# Side-chain replacements in an antibody Fv against a DUF3592 domain-containing protein

The target is a DUF3592 domain-containing protein from Gammaproteobacteria.

Target sequence: MLAIIFSSDAFAGYNANFDGKVKRVITYTYSTQILIEVENQPTSHPECTVFGLMVIDPDTPDNIRQLVLTRLMTAYATGEVVTIGYDNKGSCVNGRMKVFRVG

Starting Fv, with heavy (HC) and light (LC) chains each numbered sequentially: VH: QVQLVQSGAEVKKPGASVKVSCRASGYSFFKYFISWVRQAPGQGLEWMGWIDPPTGETDYSQKLQGRVTMTTDTSTNTVYMELRTLQSDDTAVYYCARLVVEDPKSSGGLSMDVWGQGTTVTVSS VL: DVVMTQSPLSLPVTLGQPASISCRSSQSLVNRNGHNHLNWFQQGPGQSPRRLIYKGSNRDSGVPDRFSGSGSGTDFTLKISRVEAEDVGVYYCMQHRVRYATFGGGTKVEIK

In silico complex, binder last:
């Protein structure tokens, strides 16, 4: 089995993954946050307290948030199983777990 | 001024359901969750769950999972809590409270900064 | 579930004297930033609860400075430097540091 070595330094930002279909993608006209619901998302976390929707950090640069949104919308529309990367030790926004990777 | 105003007292028989309303005013209804807490006569406070008004997202205490449903009507800035299959030990004062995230960049540790006046629900046979 | 244990259950106090209420949690309430997510509420007779303290030591708006919160980790204290007649009621600690919120059993403060 060939091991895929992730760069665990500051560039990656995440240390855990799960796979699931995207169930909801939510955007707002008055906020830059993007909220998602994904099958098999974690229901416990050592730091985060709100478990229902995960968040793409509203402080993510606009061009990057748009790339992530496009990836999510395609996955939602096709019913594709995607890998979601997150930080299983921290990285919460408004109590929700942050999404670092889609795909 | 931030206010949460609840519906009036209810008397129910065992096995019935009750639906309590909580109308929010004086703040942006979409920016805060609403939590529900109950207090049986002479007893302490018991957390029931919360709802996020814009998304309808909810989380319920394990004890009440399956018996409680929370909903919203965003046209009236109102949250509803429905408790089904009532028993005598559901007799309590039911409070809604505005749920705030006190550390948004870390854990999102939650608190209840504004409370409704309470709604007495009596379940008697 | 995180168990919150308050003591004493009943606290008769002479007007003008200090009062001290203890709250202990079954697990640490500190987050990665070092903030202690412990809350204190006051409930006067026949009234709704009112928040006094959040994040262990922060007084809520309009709370008199005779109320102070302290402690860290699992052990927390609410102090009233000089009890006034309006302070009678039941005091609750509460955590919502984890998914499910839990309250302490309450401490009834009375004037003797």
């Amino acid at each position: 089995m060939l091991a895929i070595i992730f760069s665990s330094d500051a560039f990656a930002g995440y240390n855990a993954n799960f796979d699931g279909k995207v169930k909801r993608v939510i955007t707002y006209t008055y906020s830059t946050q993007i909220l998602i619901e994904v099958e098999n998302q974690p229901t416990s976390h050592p730091e985060c307290t709100v478990f229902g929707l995960m968040v793409i950090d509203p402080d993510t640069p606009d061009n990057i948030r748009q790339l992530v949104l496009t990836r999510l919308m395609t996955a939602y529309a096709t019913g594709e199983v995607v890998t979601i990367g997150y930080d299983n030790k921290g990285s919460c926004v408004n109590g929700r777990m942050k999404v670092f990777r889609v795909g | 001024q931030v206010q949460l105003v609840q519906s009036g007292a209810e008397v129910k028989k065992p096995g019935a359901s009750v639906k309590v309303s909580c109308r929010a005013s004086g703040y942006s209804f979409f920016k805060y969750f609403i939590s529900w807490v109950r207090q049986a006569p002479g007893q302490g406070l018991e957390w029931m769950g919360w709802i996020d008004p814009p998304t309808g997202e909810t989380d319920y205490s394990q004890k009440l999972q399956g018996r409680v449903t929370m909903t919203t009507d965003t046209s009236t800035n109102t949250v509803y809590m429905e408790l089904r299959t009532l028993q005598s030990d559901d007799t309590a004062v039911y409070y809604c409270a505005r749920l705030v995230v006190e550390d948004p960049k870390s854990s999102g540790g939650l608190s209840m900064d504004v409370w409704g006046q309470g709604t007495t629900v009596t379940v008697s046979s | 579930d995180v168990v919150m244990t308050q003591s004493p259950l009943s606290l008769p106090v002479t007007l003008g004297q200090p009062a001290s209420i203890s709250c202990r949690s079954s697990q640490s309430l500190v987050n990665r930033n070092g903030h202690n997510h412990l809350n204190w509420f006051q409930q006067g007779p026949g009234q709704s609860p009112r928040r006094l303290i959040y994040k262990g030591s922060n007084r809520d708006s309009g709370v008199p400075d005779r109320f102070s919160g302290s402690g860290s980790g699992t052990d927390f204290t609410l102090k009233i430097s000089r009890v006034e007649a309006e302070d009678v009621g039941v005091y609750y600690c509460m955590q919502h540091r984890v998914r499910y919120a839990t309250f302490g059993g309450g401490t009834k403060v009375e004037i003797k």

All structures and binding effects are computational predictions, and none has been measured.

## Step 1. HC F33->Y

The affinity of the HC F33->Y variant is estimated to be close to that of its parent, the starting Fv. Either ring at this CDR-H1 position rests against target V50. The tyrosine adds hydrogen bonds to target R96 and the N94 backbone, which may only repay the cost of desolvating its hydroxyl. The parent is kept.

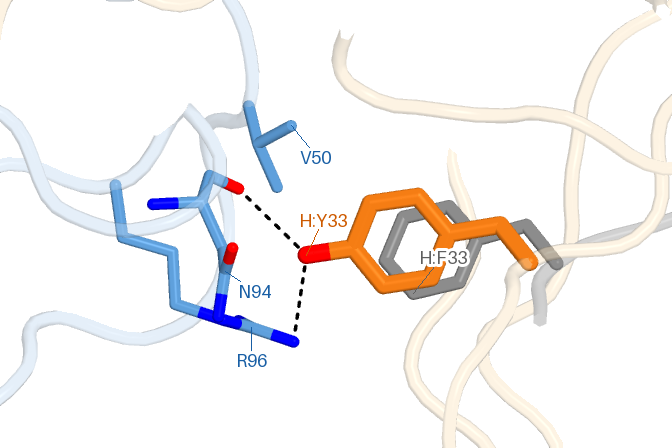
HC F33->Y beside target V50, N94 and R96, with the old side chain gray, the new one orange and target residues blue. In every panel, a dashed line is a polar contact in that particular model; the text follows the consensus of the predictions, so the two can differ.

## Step 2. HC S107->L

Applied to the parent, HC S107->L is predicted to strongly disfavor binding. The CDR-H3 serine lies against target E47, whereas the variant cannot be placed reliably on the target. A bulky nonpolar group may fit poorly beside that carboxylate. Serine stays.

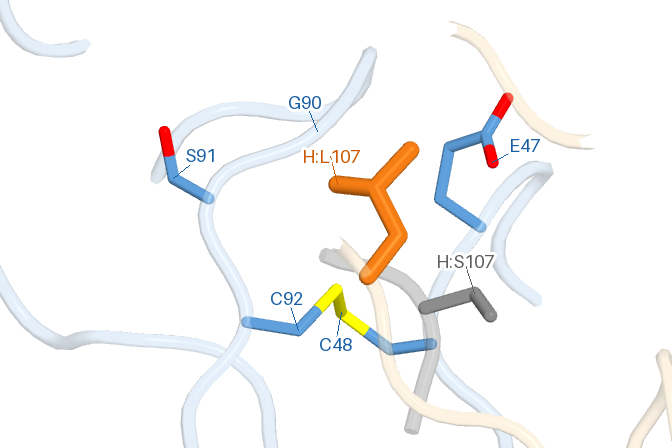
HC S107->L with target E47, C48, G90, S91 and C92.

## Step 3. LC R99->Y

Here LC R99->Y is examined, and modelled binding is greatly diminished. The CDR-L3 arginine hydrogen-bonds to the target T43 backbone and lies along F51. Tyrosine yields no dependable complex, perhaps because a rigid ring cannot serve both roles. The parent is unchanged.

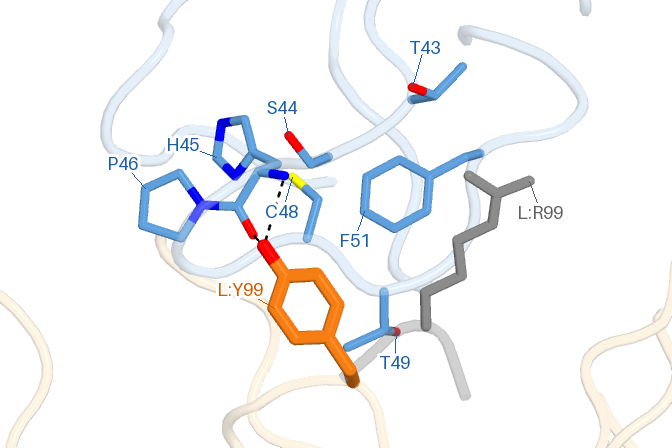
LC R99->Y among target residues including T43, P46 and F51.

## Step 4. LC R97->Y

The LC R97->Y replacement reduces predicted affinity. This CDR-L3 arginine lies against target E47, forms a salt bridge with it and hydrogen-bonds to the P46 and E47 backbone. Tyrosine only grazes target P46, E47 and T49, and LC R32 loses contact with target G90. The missing charge is a likely cause, and arginine is kept.

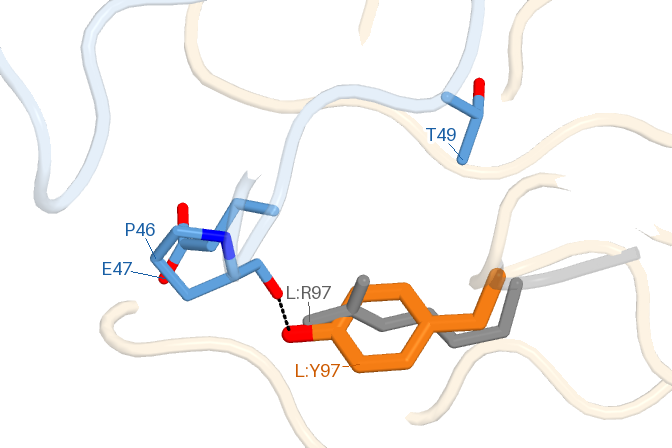
LC R97->Y with target P46, E47 and T49.

## Step 5. HC S107->R

The HC S107->R variant's affinity is estimated to be far below the parent's. Although the serine adjoins acidic target E47, a cation here gives no credible binding mode. Together with the leucine result, this suggests that size is the obstacle. The replacement is dropped.

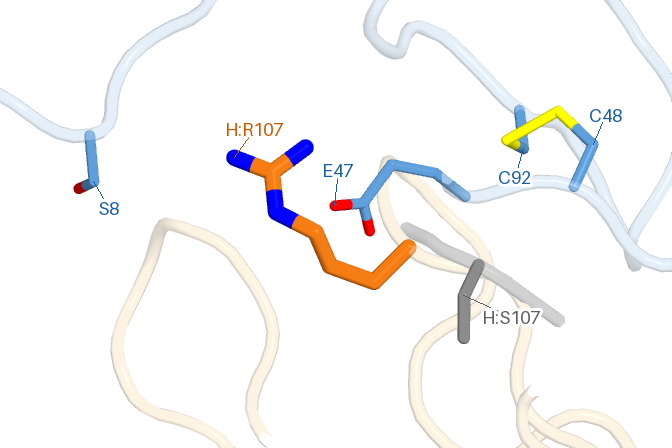
HC S107->R with target S8, E47, C48 and C92.

## Step 6. LC V98->N

Applied to the parent, LC V98->N is computed to be binding-neutral. Both side chains at this CDR-L3 position merely brush target T49. Target E47 loses its contact with HC S107 and its backbone hydrogen bond with LC R97, at no evident cost. Valine stays.

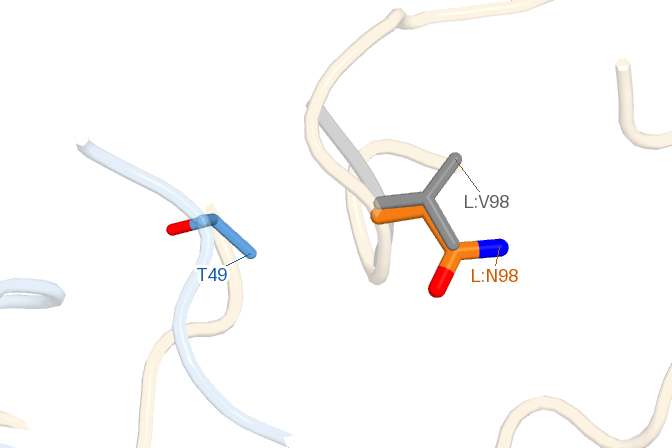
LC V98->N beside target T49.

## Step 7. HC G109->Y

With HC G109->Y, predicted binding is essentially unaffected. The CDR-H3 glycine skims target T49, and the tyrosine finds no lasting partner on the target, so its ring is probably accommodated outside the interface. The parent is retained.

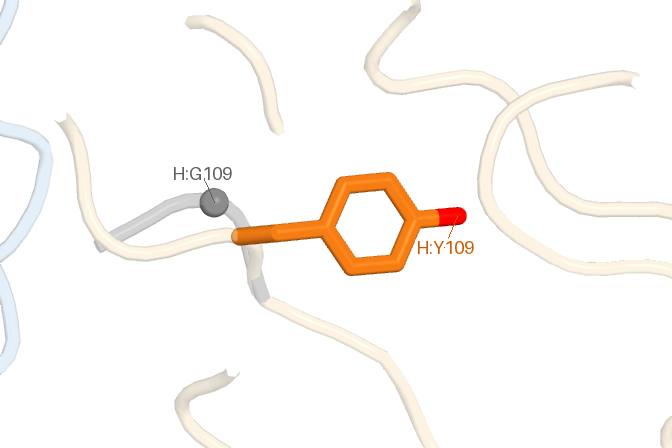
HC G109->Y, with no target residue near enough to be drawn.

## Step 8. HC P54->E

The HC P54->E replacement enhances predicted affinity. The CDR-H2 proline makes no persistent target contact, while glutamate hydrogen-bonds to target Y28 and Y30 and rests against Y28. Tyrosine hydroxyls are good donors to a carboxylate, which plausibly explains the gain. This variant becomes the parent.

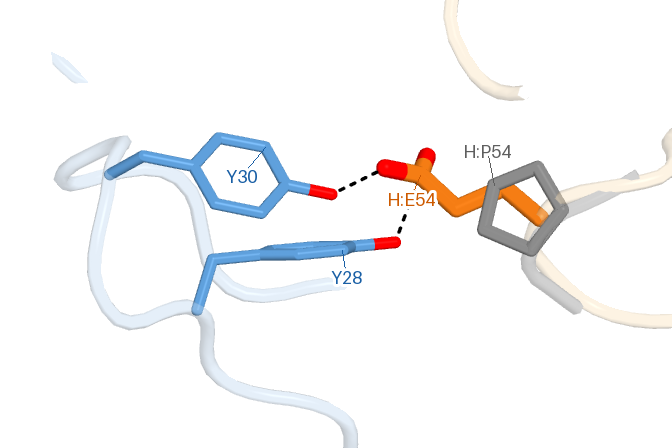
HC P54->E with target Y28 and Y30.

## Step 9. HC F33->N, HC V101->N and LC N31->F

The variant combining HC F33->N, HC V101->N and LC N31->F is estimated to bind much more weakly than the parent. In the parent, HC F33 covers target V50, HC V101 in CDR-H3 meets target N94, and LC N31 in CDR-L1 grazes target E47. The variant has no well-defined placement. Lost nonpolar packing may be responsible, but the individual effects cannot be separated. None is kept.

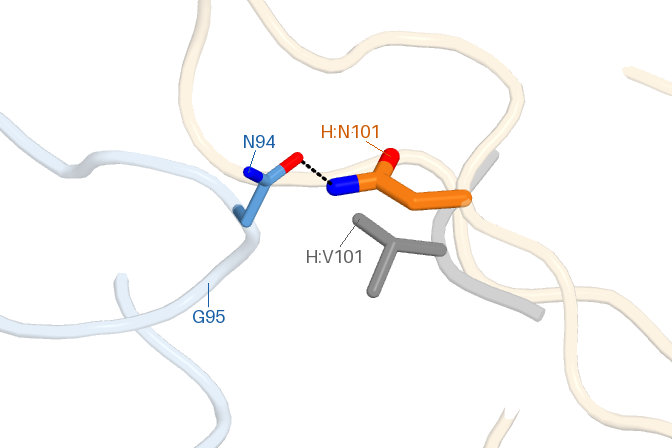
HC V101->N with target N94 and G95.

## Step 10. HC G108->P

Applied to the parent, HC G108->P is expected to disfavor binding. The CDR-H3 glycine lightly touches target E47, T49, C92 and G95. Proline presses more closely on C92 and G95, but HC L110 comes away from target T49 and V50. The constrained backbone may reshape the loop at the expense of that leucine. Glycine stays.

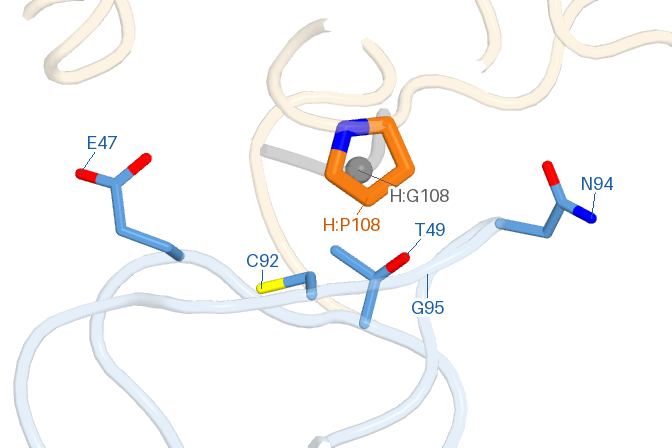
HC G108->P with target E47, T49, C92, N94 and G95.

## Step 11. HC E54->L

Here HC E54->L is examined, and computed binding is diminished. Leucine lies against target Y28 and Y30 but cannot hydrogen-bond to them as glutamate does. The site therefore appears to reward polar pairing beyond simple contact with the rings. Glutamate is retained.

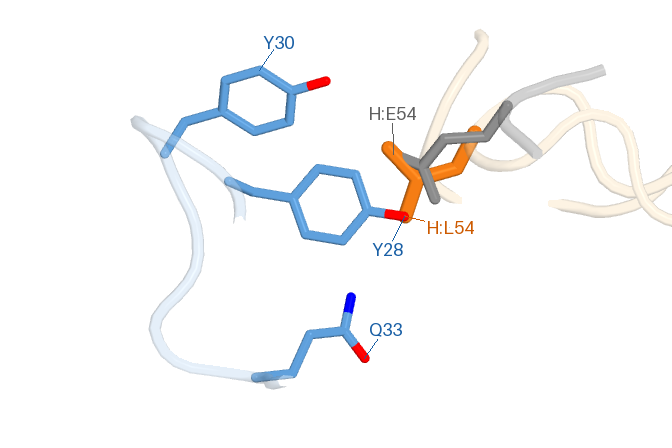
HC E54->L with target Y28, Y30 and Q33.

## Step 12. HC T55->S

The HC T55->S replacement raises predicted affinity. This CDR-H2 residue keeps its backbone hydrogen bond to target R24 but gives up packing against I26 and L53, and HC L110 loses target V50. Meanwhile, HC E54 gains packing with target Y30 and a hydrogen bond to Q33, and HC G108 forms a main-chain hydrogen bond with target E47. Removing the methyl group may let the loops settle more favorably. This variant is the new parent.

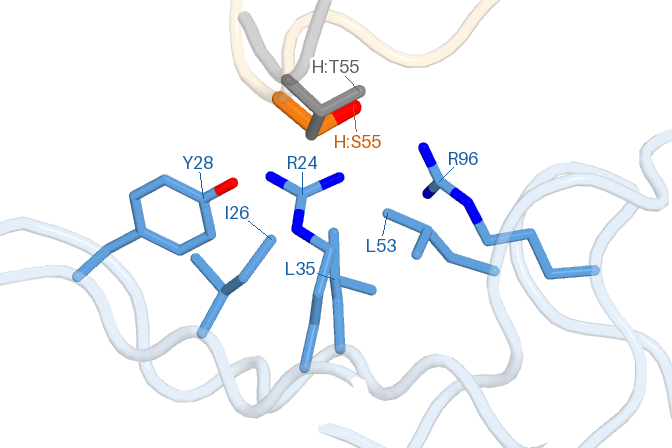
HC T55->S with target R24, I26, Y28, L35, L53 and R96.

## Step 13. LC R97->F

The LC R97->F variant's affinity is estimated to be lower than the parent's. Phenylalanine scarcely reaches the target, forfeiting the salt bridge to E47 and the hydrogen bond to the P46 backbone, while LC R32 loses target G90. Salt bridges gained from HC K105 to target D59 and from LC R32 to target E47 evidently do not compensate. As with tyrosine, a ring seems a poor substitute for a cation, and the parent stands.

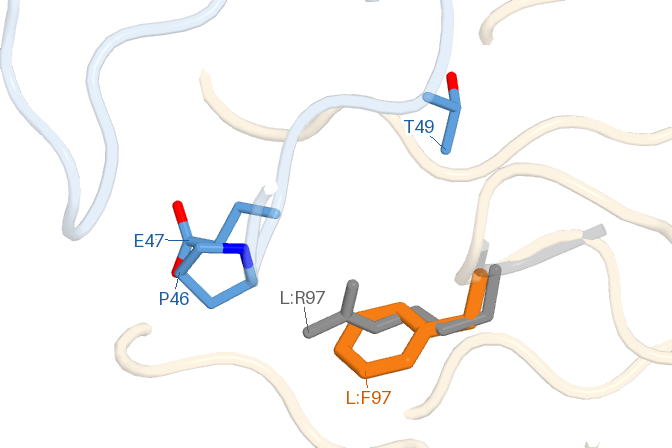
LC R97->F with target P46, E47 and T49.

## Step 14. LC N31->D

Applied to the parent, LC N31->D is predicted to be binding-neutral. Both residues make only marginal contact with target E47, which may be why the added negative charge is tolerated. HC K105 gains a salt bridge to target D59, and LC R32 loses contact with target K89. The parent is unchanged.

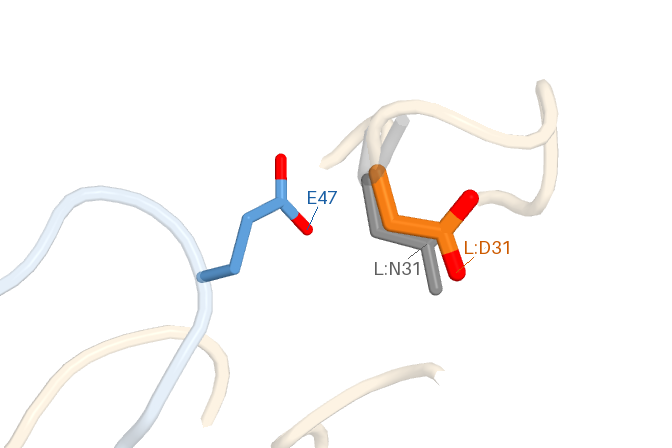
LC N31->D beside target E47.

## Step 15. HC S107->Y

With HC S107->Y, modelled binding is diminished. In this parent the serine only brushes target E47 and C92. Tyrosine settles against target E47 and G90, and HC S106 gains a main-chain hydrogen bond with target C92, but LC R32 loses its own contact with G90. The ring may crowd that arginine, consistent with the poor tolerance of leucine and arginine at HC 107. Serine stays.

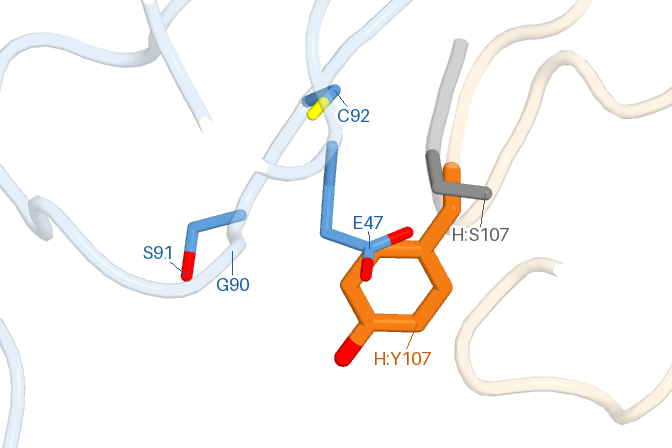
HC S107->Y with target E47, G90, S91 and C92.

## Step 16. HC Y32->H, LC N31->D and LC R97->K

Together, HC Y32->H, LC N31->D and LC R97->K enhance predicted affinity. Lysine preserves the salt bridge to target E47 and the hydrogen bond to the P46 backbone, though not arginine's packing against E47. LC D31 brings a like charge near target E47, and neither residue at HC 32, in CDR-H1, steadily engages the target. HC K105 gains its salt bridge to target D59, as it does without net benefit in steps 13 and 14.

The contacts do not explain the improvement. LC N31->D alone is neutral, and the other replacements are not tested singly. All three are carried forward.

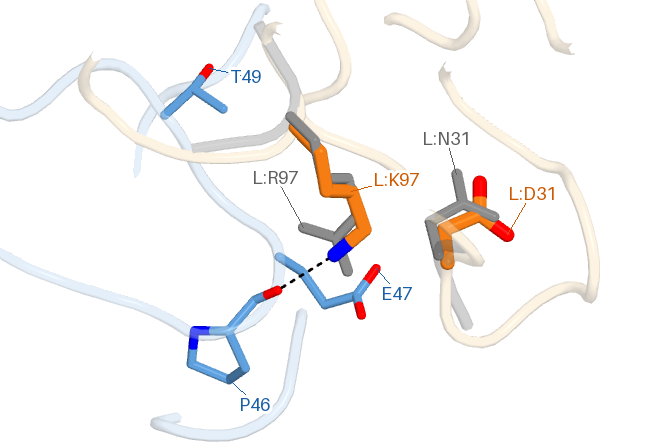
LC R97->K and LC N31->D with target P46, E47 and T49.

## Step 17. HC S55->M, HC E57->H and HC P104->M

The variant carrying HC S55->M, HC E57->H and HC P104->M has a far lower estimated affinity than the parent. In the parent, HC E57 in CDR-H2 lies against target G52 and L53, hydrogen-bonds to their backbone and forms a salt bridge with target R96. HC P104 in CDR-H3 shares a main-chain hydrogen bond with target N94, and HC S55 makes only glancing contacts. No reliable complex emerges for the variant. Lost charge, added bulk or a looser loop could each contribute, and the set is discarded.

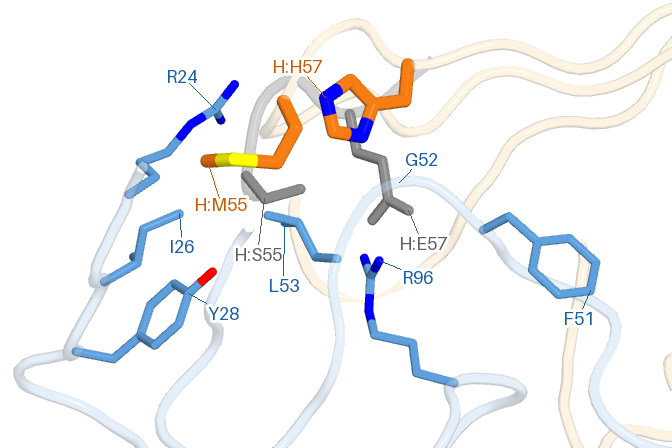
HC E57->H and HC S55->M among target residues including R24, G52, L53 and R96.

## Step 18. HC E102->L, LC N33->Q and LC D60->A

Applied together, HC E102->L, LC N33->Q and LC D60->A are computed to be binding-neutral. These positions, in CDR-H3, CDR-L1 and CDR-L2 respectively, have no sustained target contact before or after, which probably accounts for the result. The parent is kept.

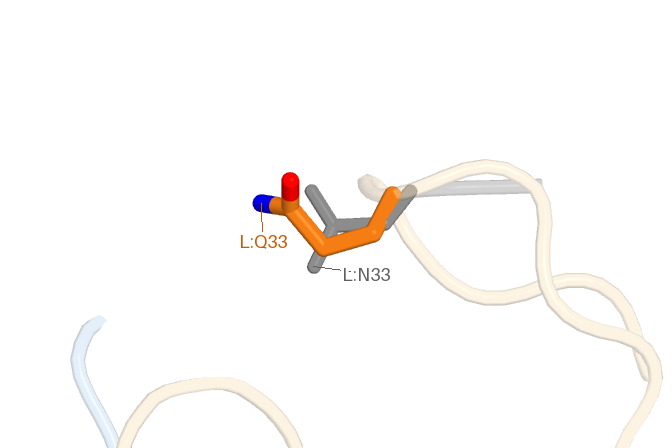
LC N33->Q, with no target residue near enough to be drawn.

## Final design and target preferences

The best design carries HC Y32->H, HC P54->E, HC T55->S, LC N31->D and LC R97->K. Its interface is modelled with confidence, and it is predicted to bind far better than the starting Fv.

Final sequence: VH: QVQLVQSGAEVKKPGASVKVSCRASGYSFFKHFISWVRQAPGQGLEWMGWIDPESGETDYSQKLQGRVTMTTDTSTNTVYMELRTLQSDDTAVYYCARLVVEDPKSSGGLSMDVWGQGTTVTVSS VL: DVVMTQSPLSLPVTLGQPASISCRSSQSLVDRNGHNHLNWFQQGPGQSPRRLIYKGSNRDSGVPDRFSGSGSGTDFTLKISRVEAEDVGVYYCMQHKVRYATFGGGTKVEIK

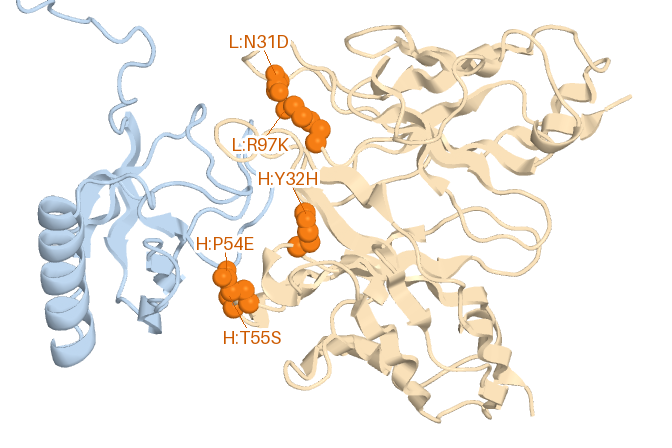
The final complex, with the target pale blue, the binder pale orange and side chains that differ from the start as orange spheres.

The predictions favor an acidic CDR-H2, with HC D52 and E57 paired to target R96 and HC E54 accepting hydrogen bonds from target Y30 and Q33. Serine is preferred to threonine at HC 55. On the light chain they favor cations: LC K97 at target E47, LC R32 at target D87, and LC R99 at target T43 and F51.

The modelled interface also rests on the rings of HC F33 and W50 against target V50, with tyrosine tolerated at HC 33. In CDR-H3, HC V101 and P104 meet target N94, HC K105 pairs with target D59, and HC G108 and L110 engage target T49. Many of these roles are inferred from contacts alone.

The predictions argue against bulk at HC 107, proline at HC 108, leucine in place of HC E54, and aromatic rings in place of the cations at LC 97 and 99. Added contacts appear to help most when they supply a matching polar partner without displacing a neighbor.